# A nanobody against a PVC group cyclase

Target, a cyclase from the PVC group (possibly one domain of it): MPHLLVHHKVKDFPTWKAGYDDHKHARDAAGLKELHLLQGAEDPNDVVLLFAAEDLGKMREFLGSDDLKDTMARLGVVPPPLLVELA

Starting nanobody: QVQLQESGGGLVQAGESLRLSCAASGGTSSLLNMGWFRQAPGKEREFVASIDLNLDVPYAMDFVKGRFTISRDNSKNTLYLQMNSLKPEDTAVYYCAARDRRHLGSSPTRFDYWGQGTQVTVSS

Co-folded model of the target and the binder:
């Protein structure tokens, strides 16, 4: 099962988390299942996500989409996000 | 040790285009992503665009969206920044940067290797 690791800093975790939750429908359509959502032990605005990726094609389309890029900017993600495909 | 060398900067008029190149050498197989930053005189260095080397997913800031395109050649050792519709506010030193997978646990905004920079000057 492929996986996606996402690591990015956010300006304000509560604000980001609310919008992240509101964006679940887009992740579902991309076949991404959240396995872990973690915060940095020394910085709660340092966010690490691990997803199961059920469809690599849909995942890549989503990761390159304007919807995701605009959403990350609106929710205060400090660019760039770090994206790592895992086995 | 990874080395990055930028080229393609210069003096152009507003509305014109430039393509920047960044040649990477010296153990590049461990690189995770590459990007472009810029720094105007008296300002802090700012992120412009990046591309993930495994997923081939580009990311560009809104202030350059639609004007700048990040890409790389088939060898994956050369990164490009195509800059169209240049404006005087794009005047800066442009830096190529790369992140090594061996430092994955560090800050996601940290880049490990930096070029010396190439000057882009856009006159009105």
């Amino acid at each position: 099962m492929p996986h996606l690791l996402v690591h990015h800093k956010v300006k304000d975790f509560p604000t980001w988390k609310a919008g992240y939750d509101d964006h679940k429908h887009a992740r579902d359509a991309a076949g991404l299942k959240e396995l872990h959502l973690l915060q940095g032990a020394e910085d709660p605005n340092d966010v690490v996500l691990l997803f199961a990726a059920e469809d690599l094609g849909k995942m890549r389309e989503f990761l390159g989409s304007d919807d995701l890029k605009d959403t990350m900017a609106r929710l205060g993600v400090v660019p760039p996000p770090l994206l790592v495909e895992l086995a | 040790q990874v080395q990055l060398q930028e080229s393609g900067g210069g003096l152009v008029q507003a509305g014109e285009s430039l393509r920047l190149s960044c040649a990477a050498s010296g153990g590049t197989s461990s690189l995770l992503n590459m990007g472009w930053f810029r720094q105007a005189p008296g300002k802090e260095r700012e992120f412009v665009a990046s591309i993930d080397l495994n997923l081939d997913v580009p990311y560009a800031m809104d202030f350059v969206k639609g004007r700048f395109t990040i890409s790389r050649d088939n060898s994956k050792n050369t990164l490009y920044l195509q800059m169209n519709s240049l404006k005087p506010e794009d005047t800066a030193v442009y830096y190529c940067a790369a992140r090594d997978r061996r430092h994955l646990g560090s800050s996601p905004t940290r880049f490990d290797y930096w070029g010396q920079g190439t000057q882009v000057t856009v006159s009105s």

The site centres on a stretch of the target that runs from a loop, Val78 to Pro81, into a strand, Leu82 to Glu85. Beside it lie strand residues Leu4 and His7 to Lys9, and helical residues between Met59 and Ala73. The nanobody approaches mainly with CDR2, CDR3 and nearby framework residues.

Every structure and outcome here is computed, and none has been measured. Each candidate is compared with the parent sequence, the best design up to that point. All swaps are in the nanobody, and numbering runs sequentially along each chain, without an antibody numbering scheme.

## Around the target's Pro80 to Leu83

What does D52N do in CDR2?

Prediction: The swap is helpful and joins the parent sequence. The nanobody's Asp52 only grazes target Leu83, whereas Asn52 forms a hydrogen bond to its backbone. Nearby, nanobody Asn54 gains a bond to the backbone of target Glu85. Asparagine is about the size of aspartate, but it is neutral and can donate hydrogen bonds, which probably suits an exposed strand edge.

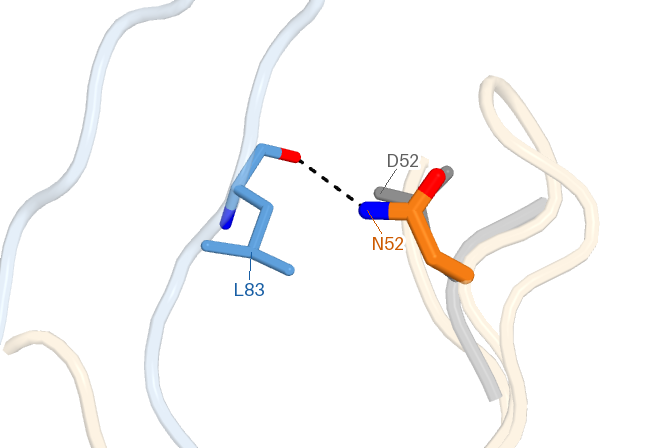
D52N beside target Leu83, with the old side chain in gray, the new one in orange and the target in blue. Throughout, dashed lines are the polar contacts of just the one model drawn; the text follows the consensus of the predictions, so the two can differ.

How does N33W fare in CDR1?

Prediction: It is harmful, and Asn33 stays. The asparagine has little contact with target Pro81 and Leu82, while tryptophan rests against target Pro80. However, nanobody Tyr59 leaves target Pro79, and nanobody Lys65 loses its salt bridge with target Asp70. The bulky ring may gain its own contact by shifting the rest of the interface.

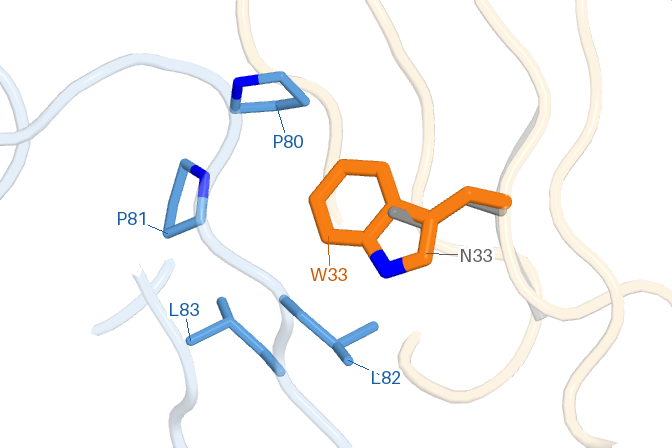
N33W with target Pro80, Pro81, Leu82 and Leu83.

What happens with N52K?

Prediction: This candidate is very harmful and is dropped. Asn52 bonds to the backbone of target Leu83, but with lysine the nanobody has no reliable modelled placement, so there are no new contacts to compare. A long, charged side chain plausibly fits badly where a short amide meets the strand.

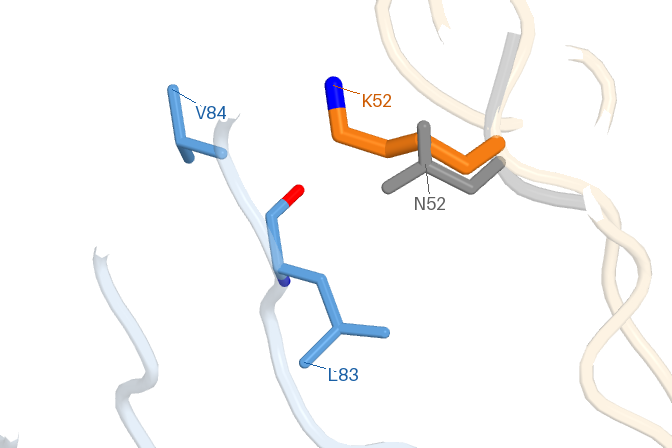
N52K near target Leu83 and Val84.

## The target's strands and neighbouring helix

Does P108L change how CDR3 sits?

Prediction: The swap is strongly harmful, so proline stays. Nanobody Pro108 lies against target His7, His8 and Lys9, and with leucine the model cannot settle on a trustworthy complex. Proline restricts its own backbone, so it may hold CDR3 in shape as well as supplying a compact contact surface.

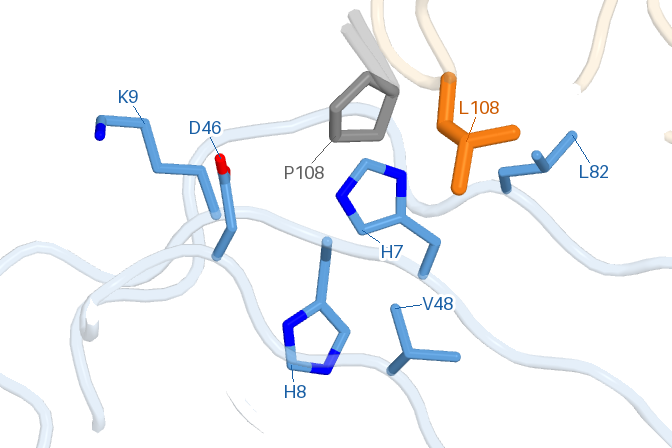
P108L with target His7, His8, Lys9, Asp46, Val48 and Leu82.

What comes of N54K+L55Y in CDR2?

Prediction: Together they are harmful, and neither is kept. Lys54 trades asparagine's bond to the backbone of target Glu85 for packing and a salt bridge with that residue, but it also nears the positive target Arg60. Leu55 lies against target Leu83 and Glu85; Tyr55 instead meets target Met59, Arg60 and Leu63 and hydrogen-bonds to Glu85.

Elsewhere, nanobody Pro108 replaces Leu104 against target Leu82, and nanobody Tyr59 leaves target Pro79. Charge repulsion or the lost backbone bond could outweigh the gains, but neither swap can be blamed individually.

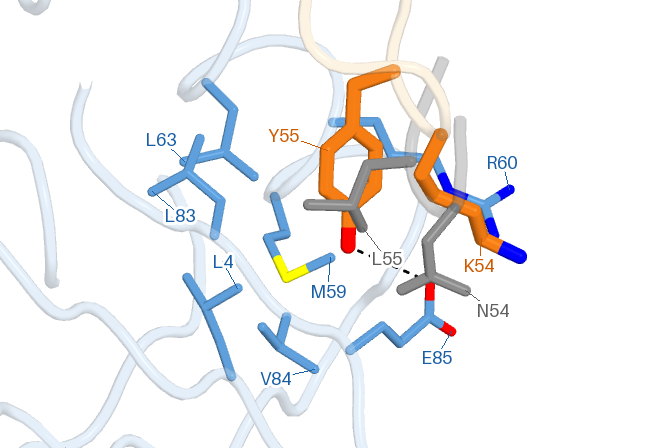
L55Y and N54K among target Leu4, Met59, Arg60, Leu63 and Leu83 to Glu85.

What is the effect of N54Q?

Prediction: It is very helpful, and Gln54 enters the parent sequence. Like asparagine, glutamine hydrogen-bonds to the backbone of target Glu85, and it also packs against that residue. The extra methylene probably lets the amide reach its partner while the side chain lies along the target. The gain comes even though nanobody Leu32 loses touch with target Val84.

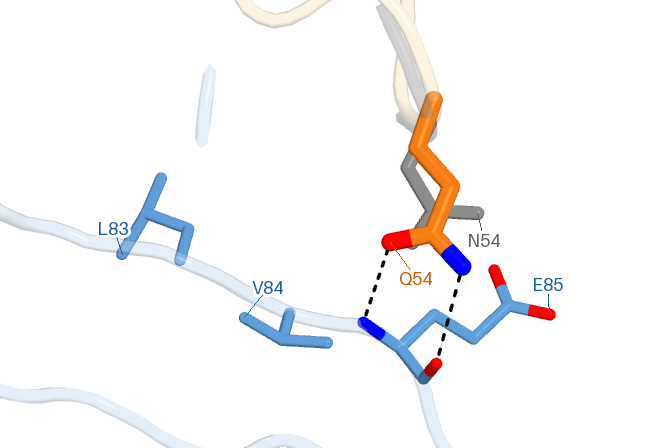
N54Q beside target Leu83, Val84 and Glu85.

How does R99I turn out in CDR3?

Prediction: The candidate is harmful and is set aside. Both arginine and isoleucine contact target Leu82, while nanobody Thr109 shifts from target Pro80 to Val78. These contacts do not clearly explain the result. A hydrophobic partner for leucine looks natural, but arginine's long aliphatic stem can already play that part.

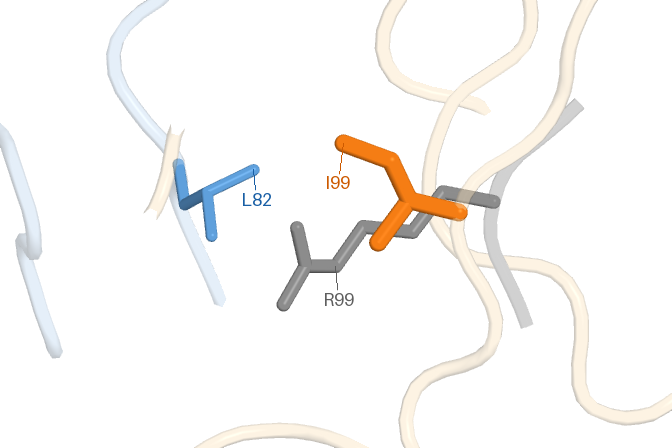
R99I next to target Leu82.

What does L55P do to CDR2?

Prediction: Proline here is very harmful, and Leu55 is retained. Leucine rests on target Leu83, whereas proline touches target Leu4, Leu63, Leu83, Val84 and Glu85. Nanobody Asn52 and Val57 also come to pack against Leu83.

However, the side chain of nanobody Gln54 gives up its bond to the backbone of target Glu85, replaced by a bond between the two backbones, and nanobody Tyr59 leaves target Lys69. Proline seems to reshape the loop, and broader contact does not compensate.

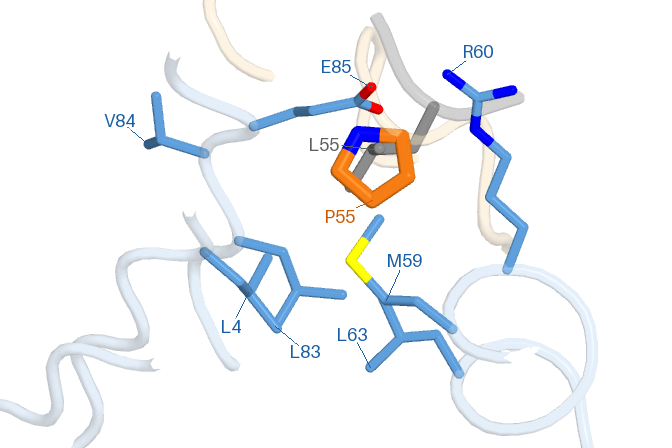
L55P with target Leu4, Met59, Arg60, Leu63 and Leu83 to Glu85.

And P108W in CDR3?

Prediction: It is severely harmful and goes no further. Where proline spans target His7, His8 and Lys9, tryptophan touches only His7, and nanobody Thr109 loses target Pro80. Taken with the leucine result, this suggests that the position needs proline's small size or rigidity more than added hydrophobic surface.

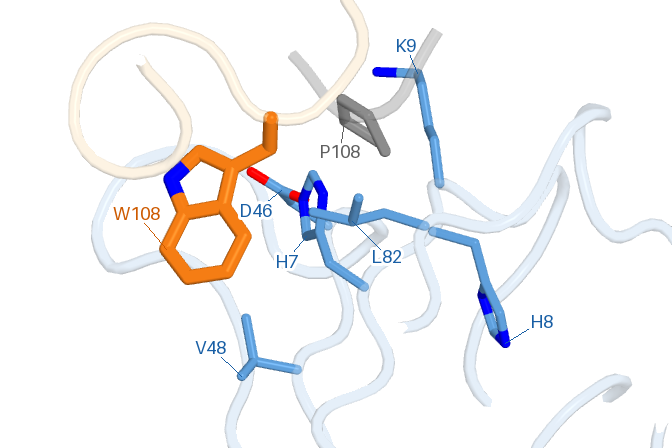
P108W with target His7, His8, Lys9, Asp46, Val48 and Leu82.

## The target's proline loop, Lys69 and Glu85

What follows from P58S+T109Y?

Prediction: The pair is helpful, and both swaps pass into the parent sequence. Nanobody Pro58 has no stable contact in the parent, while Ser58 makes a backbone hydrogen bond with target Lys69. Thr109 rests only on target Pro80. Tyr109 covers target Lys9, Val78, Pro79 and Pro80 and bonds to the backbones of Lys9 and Val78.

Nanobody Pro108 gains target Leu82, while Phe111 leaves target Pro80 and Tyr59 leaves target Lys69. Nanobody Asp62 also moves away from the like-charged target Asp70. Tyrosine's ring and hydroxyl seem well suited to prolines flanked by exposed backbone, but the credit belongs to the pair.

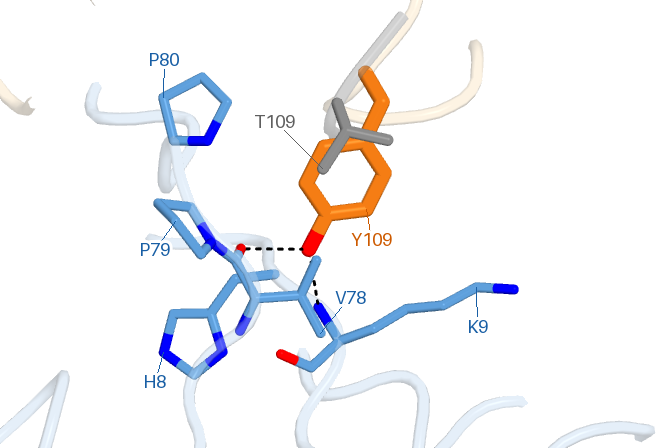
T109Y against target His8, Lys9, Val78, Pro79 and Pro80.

How does Q54E+Y109T compare?

Prediction: This combination is very harmful and is discarded. Glu54 loses glutamine's bond and packing with target Glu85, and only skims target Arg60, Val84 and Glu85. Thr109 keeps target Pro80 but none of tyrosine's other contacts. Nanobody Phe111 returns to Pro80, and Leu104 replaces Pro108 against target Leu82.

Unlike glutamine, a charged glutamate cannot donate a hydrogen bond, and it may be repelled by target Glu85. With both positions changed, their shares of the loss are unknown.

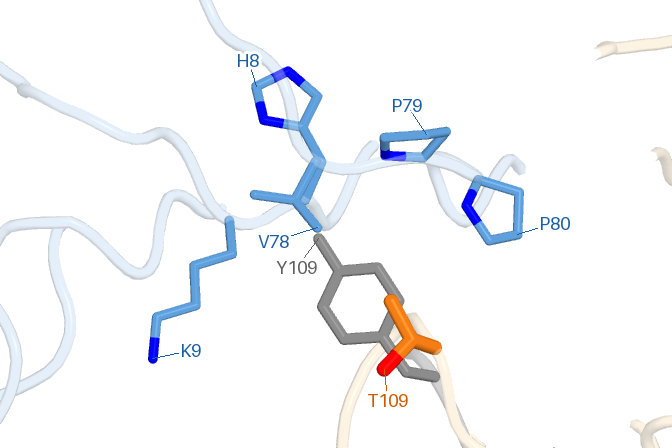
Y109T with target His8, Lys9, Val78, Pro79 and Pro80.

Does S58D make a difference?

Prediction: It is harmless but brings no clear gain, so Ser58 remains. Aspartate preserves the backbone hydrogen bond with target Lys69 and adds a salt bridge to it. Charge pairs near a protein's surface often yield little because water competes for both partners, which may be the case here.

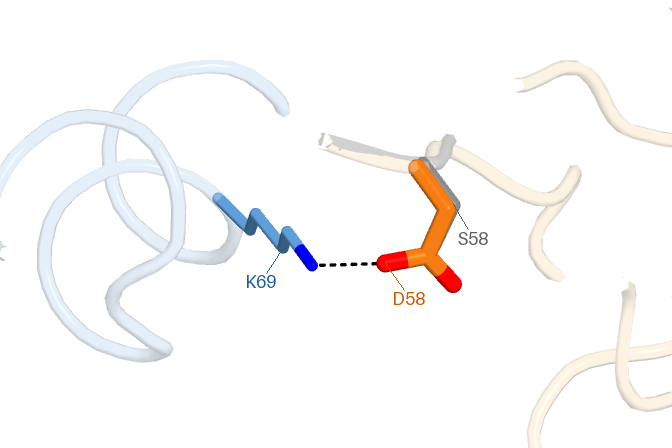
S58D beside target Lys69.

What is the result of Q54R+Y109N?

Prediction: The two together are highly harmful and are not adopted. Arg54 finds no lasting partner, despite a charge that could complement target Glu85, and glutamine's contacts there are gone. Asn109 bonds to the backbones of target Val78, Pro79 and Pro80, but loses tyrosine's packing and its bond to target Lys9.

Nanobody Tyr59 moves from target Met72 to Lys69, and Pro108 from target Leu82 to Lys9, with Leu104 taking up Leu82. The new polar contacts apparently cannot make up for the combined losses.

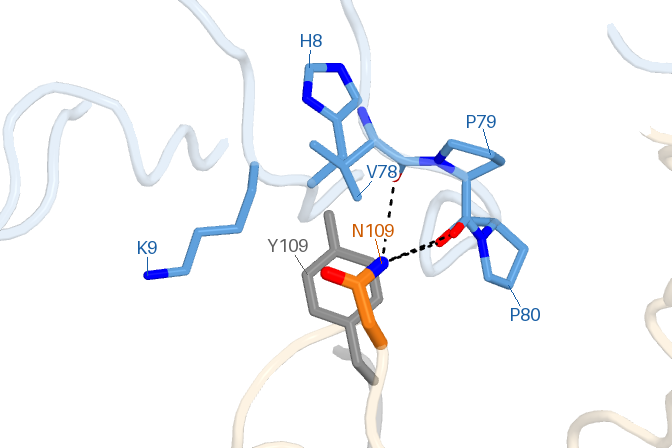
Y109N with target His8, Lys9, Val78, Pro79 and Pro80.

## CDR2 and CDR3 along the target's strands

What does Q54A do on its own?

Prediction: Alanine is harmful, and glutamine stays. The hydrogen bond and packing with target Glu85 both disappear, and Ala54 makes no consistent contact. Since nothing else changes, this supports a real contribution from the glutamine side chain in the modelled complex.

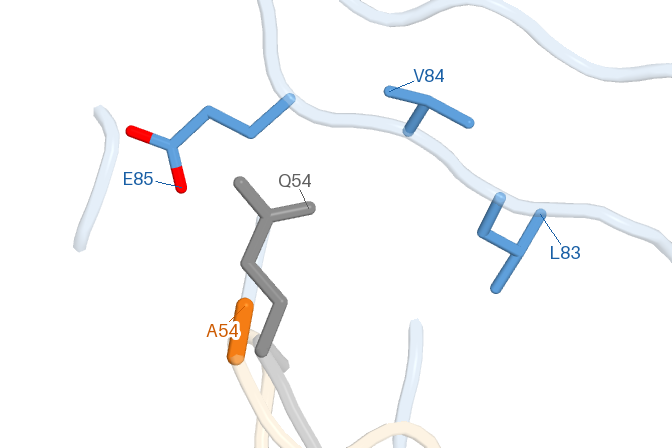
Q54A near target Leu83, Val84 and Glu85.

What about Q54Y?

Prediction: It is also harmful and is left behind. Tyrosine gives up both of glutamine's interactions with target Glu85 and settles on no other target residue. It has bulk and a hydrogen-bonding group, but its rigid ring probably cannot place that group where the flexible amide reaches.

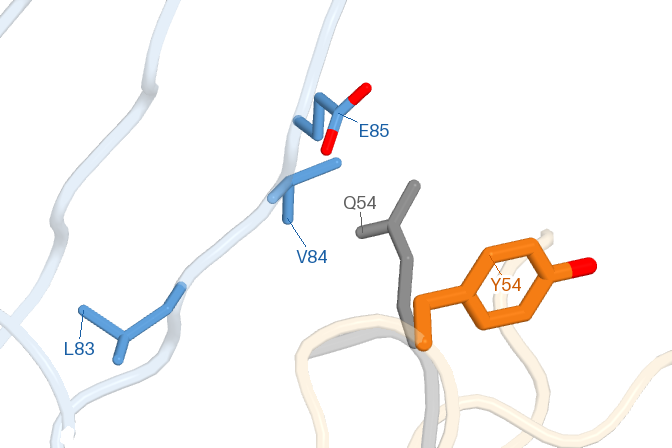
Q54Y near target Leu83, Val84 and Glu85.

Does S106D matter in CDR3?

Prediction: The swap is harmless, with essentially no change, and the parent sequence keeps serine. Both serine and aspartate make only marginal contact with target His7. The position appears to sit at the rim of the interface, where an added charge has little to act on.

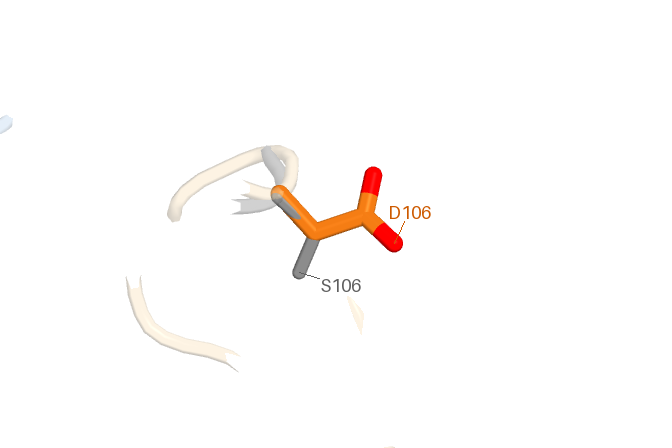
S106D, with no target residue close enough to be drawn.

How does L55E fare?

Prediction: The effect is very harmful, and leucine stays. Nanobody Leu55 lies against target Arg60 and Leu83. Glutamate keeps Arg60 and bonds to the backbone of target Glu85, but it loses Leu83 and brings its negative charge close to that of Glu85. Nanobody Gln54 loses its own bond to Glu85, and Tyr59 leaves target Met72. Repulsion and lost hydrophobic contact probably both contribute.

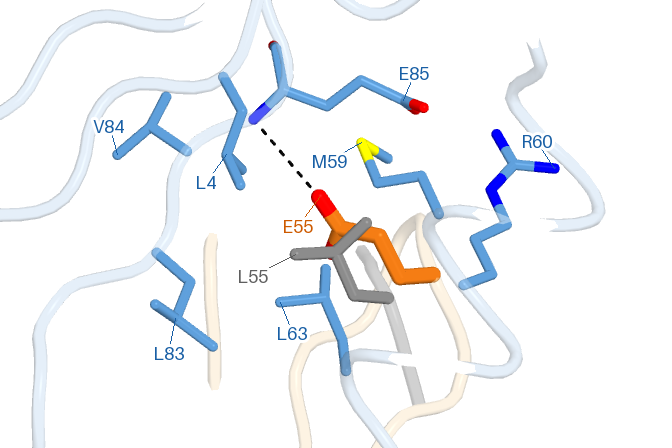
L55E among target Leu4, Met59, Arg60, Leu63 and Leu83 to Glu85.

What happens with R99V?

Prediction: Valine is harmful, so Arg99 is retained. Arginine rests on target Leu82, whereas valine holds no regular contact, and nanobody Leu104 shifts from target Val84 to Leu82. Short reach may matter, but isoleucine keeps the Leu82 contact and still does worse than arginine. Arginine may therefore also support the shape of CDR3.

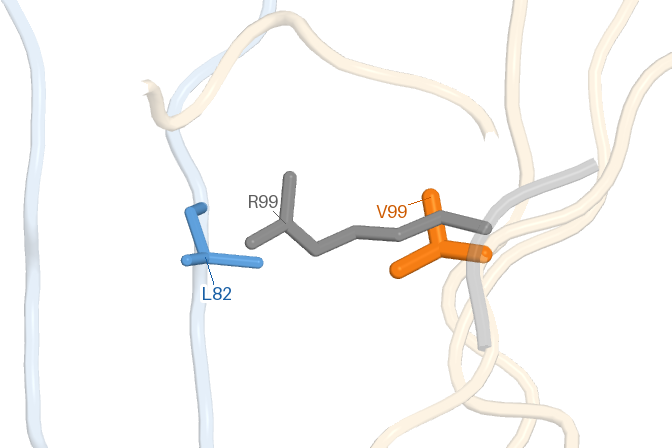
R99V next to target Leu82.

## What this target wants from a binder

The best design carries D52N+N54Q+P58S+T109Y. It is predicted to be far better than the starting nanobody, with a confidently modelled interface.

Final nanobody: QVQLQESGGGLVQAGESLRLSCAASGGTSSLLNMGWFRQAPGKEREFVASINLQLDVSYAMDFVKGRFTISRDNSKNTLYLQMNSLKPEDTAVYYCAARDRRHLGSSPYRFDYWGQGTQVTVSS

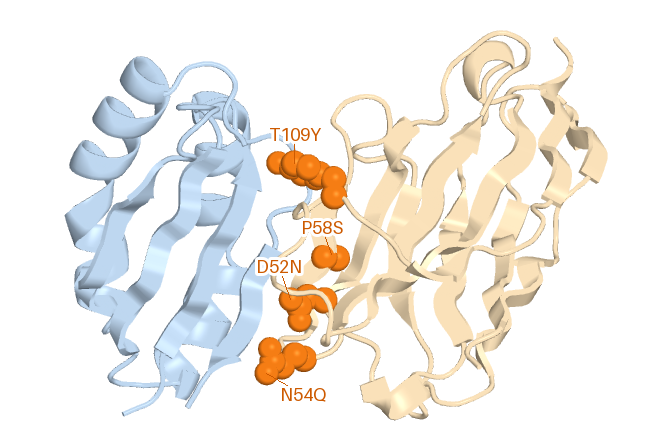
The whole final complex, with the target in pale blue, the nanobody in pale orange and the side chains that differ from the start as orange spheres.

Along the target's strand, the predictions favor neutral amides that bond to the backbone: nanobody Asn52 for target Leu83, and Gln54 for target Glu85. Beside them, they favor leucine at nanobody position 55, against target Arg60 and Leu83.

In CDR3, they favor the long Arg99 on target Leu82 and the compact Pro108 on target His7 and Leu82. Tyr109 covers target Lys9 and Val78 to Pro80, although its benefit is seen only together with Ser58. Nanobody position 58 meets target Lys69 through a backbone bond and accepts serine or aspartate, while position 106 also tolerates either.

Other contacts complete the modelled interface without being tested by swaps. Nanobody Phe47, Tyr59 and Met61 surround the target's prolines, Val57 meets target Leu63 and Gly64, Leu104 rests on target Val84, and Lys65 pairs with target Asp70.

The predictions argue against tryptophan at nanobody position 33, lysine at 52, alanine or tyrosine at 54, proline or glutamate at 55, branched hydrophobics at 99 and larger hydrophobics at 108. Charged residues at 54 appear only in losing pairs. Overall, the predictions favor side chains that fit the target's exposed backbone and preserve neighbouring contacts over those that merely add bulk or charge.